Student: The target is the DNA-binding transcriptional activator DecR from Deinococci: MDETDRKLLGLLQQNAHTSRAELAQAVGLSPAGVHKRLHKLHTEGYIRRTVGILDRGKLGLDLLCFLKLTFKDNLEAANLPALRRAVEGLPEVLECYTLTGSDDALLKVAVRDHVALRDFLRRFSESQQVVGRVETCIVLEEFKEGTAFPL

The starting nanobody, numbered sequentially along its chain, is: QVQLVESGGGLVQAGGSLRLSCAASRRLSYLLLMAWFRQAPGKEREFVAKILIYNDKTTYGDSVKGRFTISRDKGKNTVYLQMDSLKPEDTAVYYCAAIGLTYDLDSDPGYDYWGQGTQVTVSS

Co-folded model of the target and the binder:
């Protein structure tokens, strides 16, 4: 990946709708040259997908939470496929990670309100036997949110 | 592991006012919500009011709407129930309750913590 590719990725991280003409002008290539580079960046997986970023508040999803998970009885790496399958089936889960440190895993969850949160926790409990305890951290203020990596 | 302690109960004349307090042993930010319940002799326990800690939204039982106000003090681990226009029918033991943010996934839904209660008696 060269400096031209980095510049294209930087522009696309800010606005995926940047036209090929605008990209070409910014990097000093023909539109055909830009097309070839974009095809390579997609094919090689530097650009995984393009998505719309929605306004959570306008959708009525007023509660954004991070759920700190503790696994039952130190159930080992063999438990991870079950957790993966459970979270893939729960649309409220935006992100799921295993962690170093005192917590075993972390979920990012968006729901309408506290009633929906409790219903989600019940369904999560029913969908897997890996997690025994959840600590819910409700987001009070969102200071910074973004998807752009430094390049 | 949150302890709740009610205070402020007592005897009051009909039409009078009382303010109940519920002190939590930990910061309220460890709770999803706090609520007041009451139980008169020979009756089932009745929901009075609740407050959601994360946004301060309140909900009231029908029998107390317009007369009671639940609130909290951001500087303290305390929730209040201001009771105005009291009636003899409000006579009960008032309980503070809370739902926590730490949850064992195998437990049933319900309130996690309860206080011991404070007596409110409204004389005619």
């Amino acid at each position: 990946m060269d400096e031209t590719d980095r510049k294209l990725l930087g522009l696309l991280q800010q606005n995926a709708h940047t036209s090929r003409a605008e990209l070409a002008q910014a990097v000093g290539l023909s539109p055909a040259g830009v097309h070839k580079r974009l095809h390579k960046l997609h094919t090689e997986g530097y650009i995984r997908r393009t998505v719309g970023i929605l306004d959570r508040g306008k959708l009525g999803l007023d509660l954004l939470c991070f759920l700190k998970l503790t696994f039952k009885d130190n159930l080992e790496a063999a438990n991870l496929p079950a957790l993966r399958r459970a979270v893939e089936g729960l649309p409220e889960v935006l992100e799921c990670y295993t962690l170093t440190g005192s917590d075993d895993a972390l979920l990012k969850v968006a729901v309408r309100d506290h009633v929906a949160l409790r219903d989600f926790l019940r369904r999560f409990s029913e969908s897997q036997q890996v997690v025994g305890r959840v600590e819910t951290c409700i987001v009070l203020e969102e200071f910074k949110e973004g998807t752009a990596f430094p390049l | 592991q949150v302890q709740l302690v009610e205070s402020g109960g007592g005897l009051v004349q009909a039409g009078g006012s009382l303010r109940l307090s519920c002190a939590a042993s930990r910061r309220l930010s460890y709770l999803l919500l706090m609520a007041w319940f009451r139980q008169a002799p020979g009756k089932e326990r009745e929901f009075v009011a609740k407050i959601l800690i994360y946004n301060d939204k309140t909900t009231y039982g029908d029998s107390v709407k317009g007369r009671f106000t639940i609130s909290r003090d951001k500087g303290k681990n305390t929730v209040y129930l201001q009771m105005d226009s009291l009636k003899p029918e409000d006579t009960a033991v008032y309980y503070c309750a809370a739902i926590g943010l730490t949850y064992d996934l195998d437990s049933d839904p319900g309130y996690d913590y309860w206080g011991q209660g404070t007596q409110v008696t409204v004389s005619s």

All structures and binding effects here are computed, with no experimental measurement behind them.

What does D106G do in the nanobody's CDR3?

Tutor: It is predicted to improve binding. Asp106 has no stable contact, whereas Gly106 takes over from its neighbor Leu105 a backbone hydrogen bond to the target's Ser125. The target's Arg133 also gains a salt bridge with Asp104 and contact with Leu105. Glycine's flexibility may let the loop settle more closely. This variant becomes the incumbent.

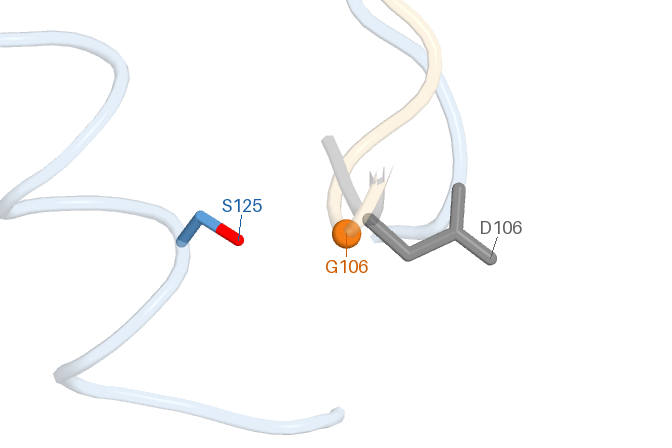
D106G beside the target's Ser125, with the old side chain in gray, the new in orange and target residues in blue. The close-ups each come from a single predicted structure, whose polar contacts are dashed; the discussion ignores those that don't recur across predictions.

Student: What about K50P, in CDR2?

Tutor: It is predicted to be neutral, so the incumbent stays. Lys50 hydrogen bonds to His114 on a target helix, while proline makes no lasting contact. The binder's Leu101 also leaves the target's Ile138. Neither interaction appears essential.

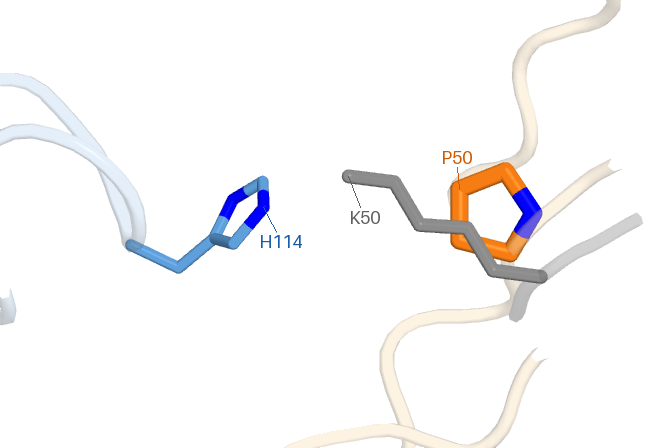
K50P with the target's His114.

Student: And T102K, in CDR3?

Tutor: Predicted binding is about unchanged, and Thr102 stays. Threonine rests against Arg133 on a target strand, whereas lysine lies against Glu135 without forming a salt bridge. Leu101 loses the target's Ile138 and Leu105 loses Arg133, so the new contact may simply offset the losses.

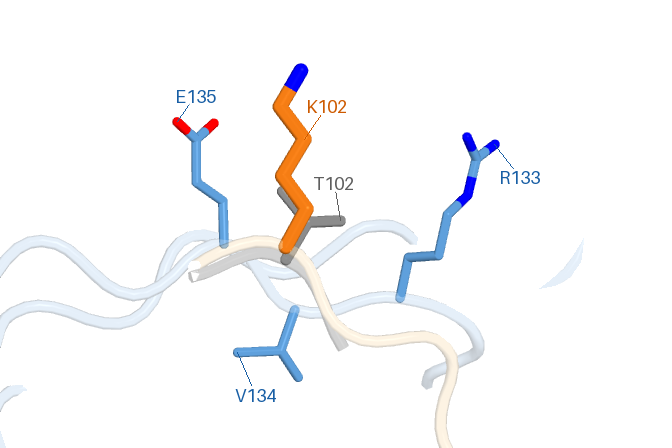
T102K with the target's Arg133, Val134 and Glu135.

Student: How does D104Y fare in the same loop?

Tutor: It is expected neither to help nor to hurt, and is not kept. Tyrosine replaces the salt bridge to the target's Arg133 with packing against that residue. Leu105 loses the target's Phe124 and Val134, and Gly106 its bond to Ser125. An aromatic ring against arginine may compensate.

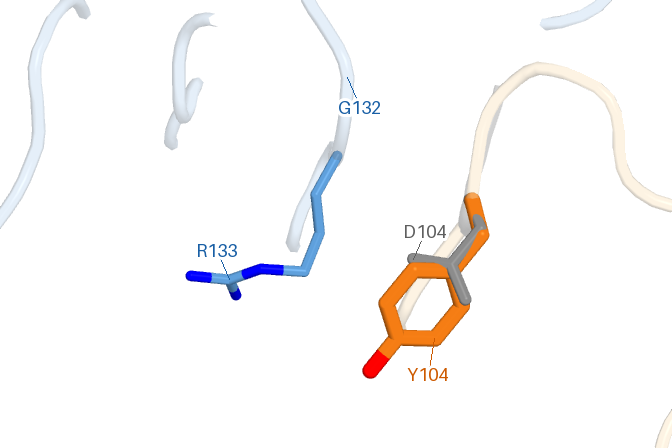
D104Y with the target's Gly132 and Arg133.

Student: What happens with G106L?

Tutor: That is predicted to weaken binding greatly, so glycine remains. Leucine finds no stable partner, and the bond to the target's Ser125 passes back to Leu105, which loses Arg133. The binder's Tyr103 gains contact with the target's Arg118, evidently too little to compensate. A side chain at 106 may disfavor the loop shape that glycine allows.

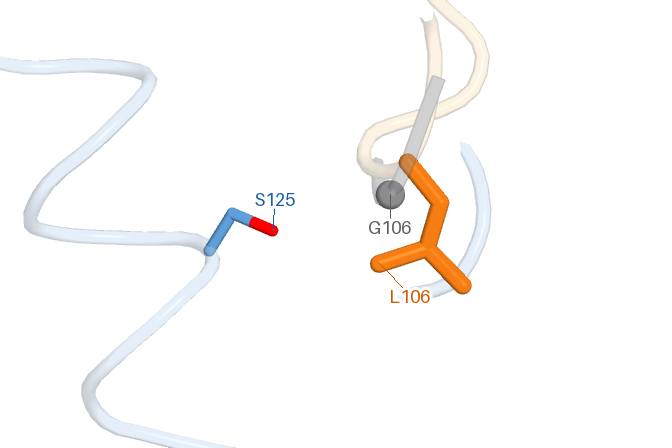
G106L with the target's Ser125.

Student: And K50F?

Tutor: This variant is expected to be a stronger binder and becomes the incumbent. Phenylalanine lies against the target's His114 in place of lysine's hydrogen bond. The gain comes despite Leu101 losing the target's Ile138 and Gly106 losing its bond to Ser125. Since proline here is neutral, the benefit probably comes from the ring meeting histidine, rather than from removing lysine.

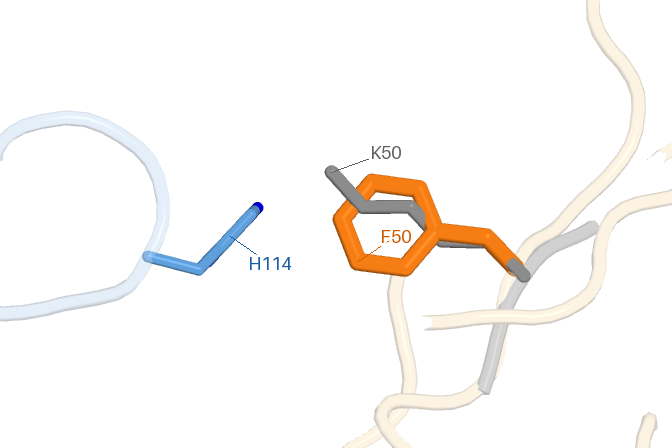
K50F with the target's His114.

Student: What does L33Y do in CDR1?

Tutor: It is predicted to be highly deleterious, and Leu33 stays. Leucine only grazes the target's His114. Tyrosine makes fuller contact, but Phe50 loses its own contact with that histidine. Leu101 regains the target's Ile138, while Leu105 loses Arg133. The two rings may be competing for the same space.

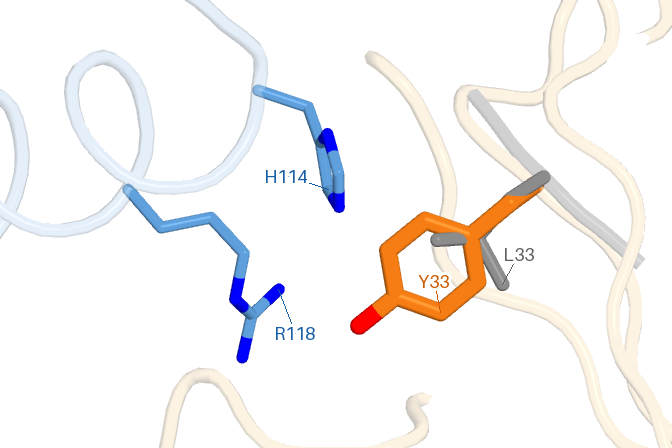
L33Y with the target's His114 and Arg118.

Student: How about G106A?

Tutor: It is expected to hurt, so the incumbent stands. Gly106 only brushes the target's Ser125 at this stage, and alanine has no consistent contact. Leu105 picks up the Ser125 hydrogen bond and loses the target's Arg133, as happens with leucine at 106. Even a methyl group seems to shift the loop.

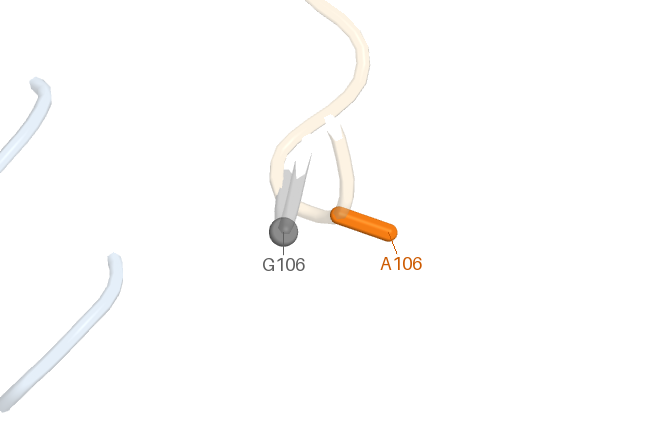
G106A, with no target residue near enough to be drawn.

Student: What is the effect of P109D, further along CDR3?

Tutor: The mutation is predicted to impair binding and is dropped. Proline lightly touches Arg118 on a target helix. Aspartate just reaches Arg118 and Arg122, forming a salt bridge with neither. Leu101 regains the target's Ile138 and Gly106 its bond to Ser125, so the contacts don't explain the decline.

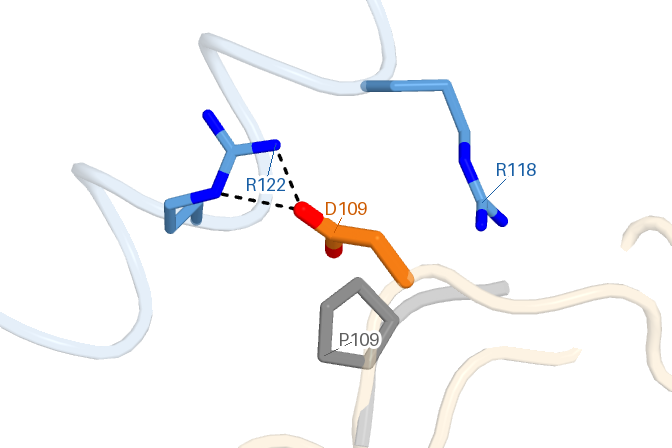
P109D with the target's Arg118 and Arg122.

Student: And L32S, in CDR1?

Tutor: A much weaker binder is expected, so Leu32 stays. Leucine sits against the target's His114 and Arg118. With serine, the complex cannot be modelled reliably, leaving no new contacts to interpret. Small, polar serine presumably cannot replace that nonpolar surface.

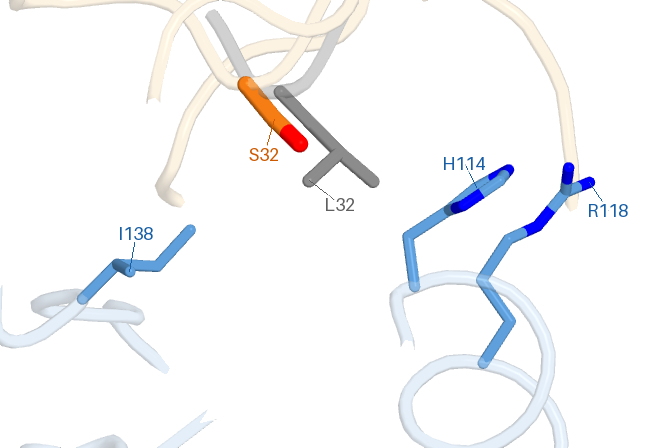
L32S with the target's His114, Arg118 and Ile138.

Student: What about L32D?

Tutor: This is predicted to impair binding severely and is also set aside. Aspartate hydrogen bonds to the target's His114 and forms a salt bridge with Arg118, and Gly106 regains its Ser125 bond. But Phe50, Leu101 and Leu105 lose their packing against the target's His114, Thr136 and Arg133, respectively. Together with serine, this suggests that position 32 needs hydrophobic bulk more than polar partners.

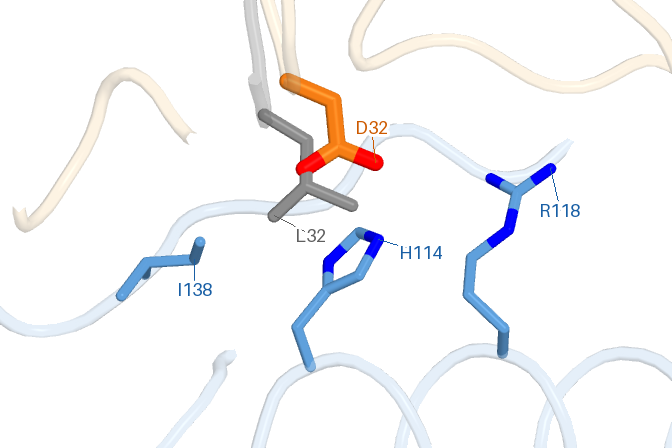
L32D with the target's His114, Arg118 and Ile138.

Student: How does L101W do, in CDR3?

Tutor: It is expected to hurt badly, and the incumbent is unchanged. Leu101 pairs its backbone with Thr136 on a target strand and lays its side chain against that residue. The tryptophan variant has no trustworthy predicted placement. Its large ring may not fit there, though no contacts confirm that.

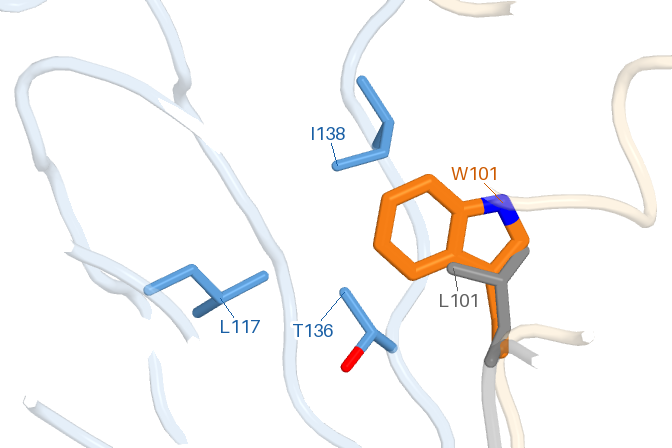
L101W with the target's Leu117, Thr136 and Ile138.

Student: And P109L?

Tutor: That is predicted to strengthen binding, making it the new incumbent. Where proline skims the target's Arg118, leucine nestles against both Arg118 and Arg122 and makes a backbone hydrogen bond to Arg118. Gly106 also recovers its Ser125 bond. Arginine has a nonpolar stem below its charged tip, which may explain why leucine suits this spot and aspartate does not.

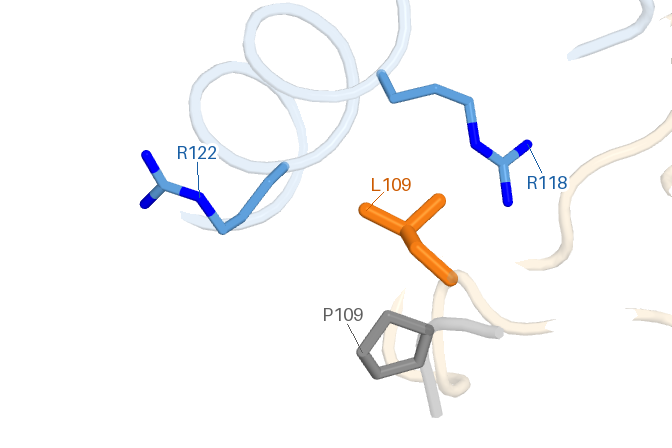
P109L with the target's Arg118 and Arg122.

Student: What does G106A do with Leu109 in place?

Tutor: It is again predicted to be deleterious, so Gly106 stays. Alanine makes no stable contact, and Leu105 takes over the bond to the target's Ser125 while losing Arg133. Leu101 gains the target's Ile138, and the binder's Gly110 makes a backbone hydrogen bond to Arg118, yet these apparently fall short. The preference for glycine holds in both backgrounds.

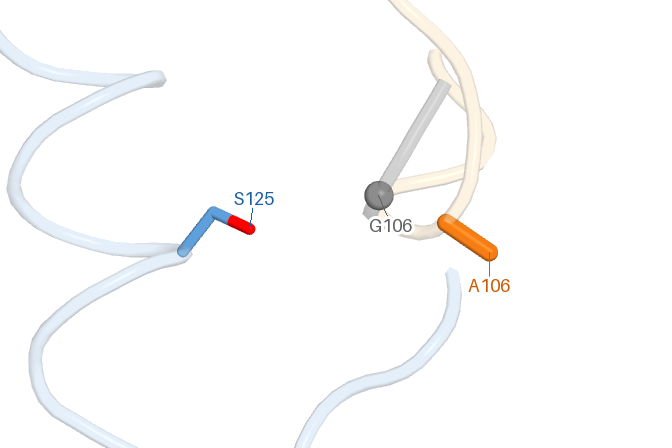
G106A with the target's Ser125.

Student: What about L101G?

Tutor: Binding is predicted to weaken sharply, and leucine is retained. Glycine preserves the backbone hydrogen bond with the target's Thr136 but loses the side-chain contact, so backbone pairing alone seems insufficient. With tryptophan also faring poorly, the position appears to need a side chain of intermediate size.

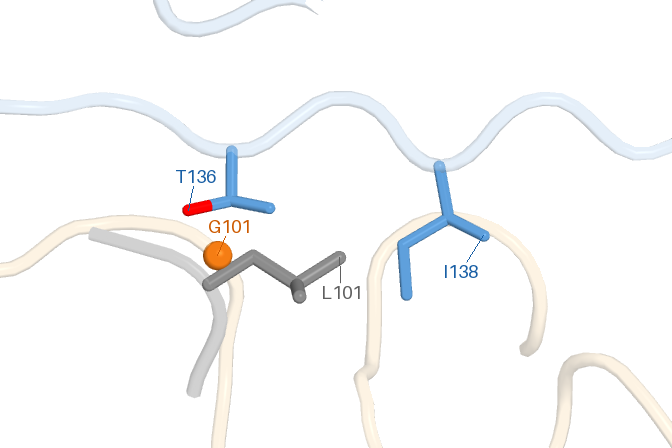
L101G with the target's Thr136 and Ile138.

Student: And D104W?

Tutor: It is predicted to be neutral, so Asp104 stays. Tryptophan trades the salt bridge for packing against the target's Arg133. Thr102 gains a hydrogen bond to the target's Glu135 and Tyr103 meets Ser125, without a net benefit. As with tyrosine, a ring seems to serve about as well as the charge.

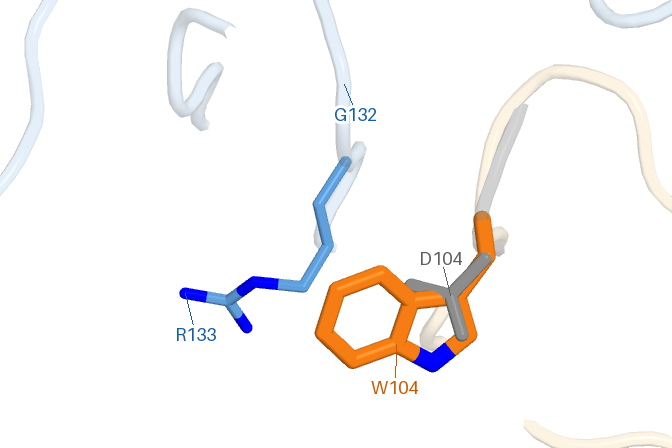
D104W with the target's Gly132 and Arg133.

Student: Which design is best overall?

Tutor: The one carrying K50F/D106G/P109L, which is expected to be a much stronger binder than the start and has a confidently modelled interface. Its sequence is: QVQLVESGGGLVQAGGSLRLSCAASRRLSYLLLMAWFRQAPGKEREFVAFILIYNDKTTYGDSVKGRFTISRDKGKNTVYLQMDSLKPEDTAVYYCAAIGLTYDLGSDLGYDYWGQGTQVTVSS

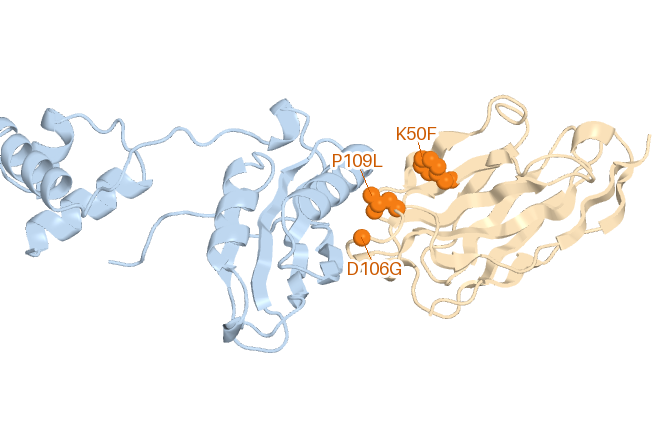
The whole final complex, with the target pale blue, the binder pale orange and side chains that differ from the start as orange spheres.

Student: What does this target want from a binder?

Tutor: The predictions favor a CDR3 that pairs with the target's strand, with hydrophobic side chains covering the adjoining helix. The backbones of the binder's Leu101, Tyr103 and Leu105 bond to the target's Thr136, Val134 and Gly132. Tyr103 also meets the target's Leu121, and Leu105 fits among several residues, including Phe124 and Val131.

On the helix, the target's His114 is surrounded by Leu32, Phe50 and Leu52, while Leu109 covers Arg118 and Arg122. The binder's Tyr54 lies against the target's Leu63 and Ile138. Positions 52, 54, 103 and 105 are never varied, so their importance is inferred from contacts alone.

Among the residues tried, the predictions favor leucine at 32, 33, 101 and 109, phenylalanine at 50 and glycine at 106. Position 102 tolerates threonine or lysine, and 104 aspartate or an aromatic. They disfavor polar replacements at 32, tyrosine at 33, a very large or absent side chain at 101, any tested side chain at 106, and aspartate at 109, however inviting the nearby arginines look.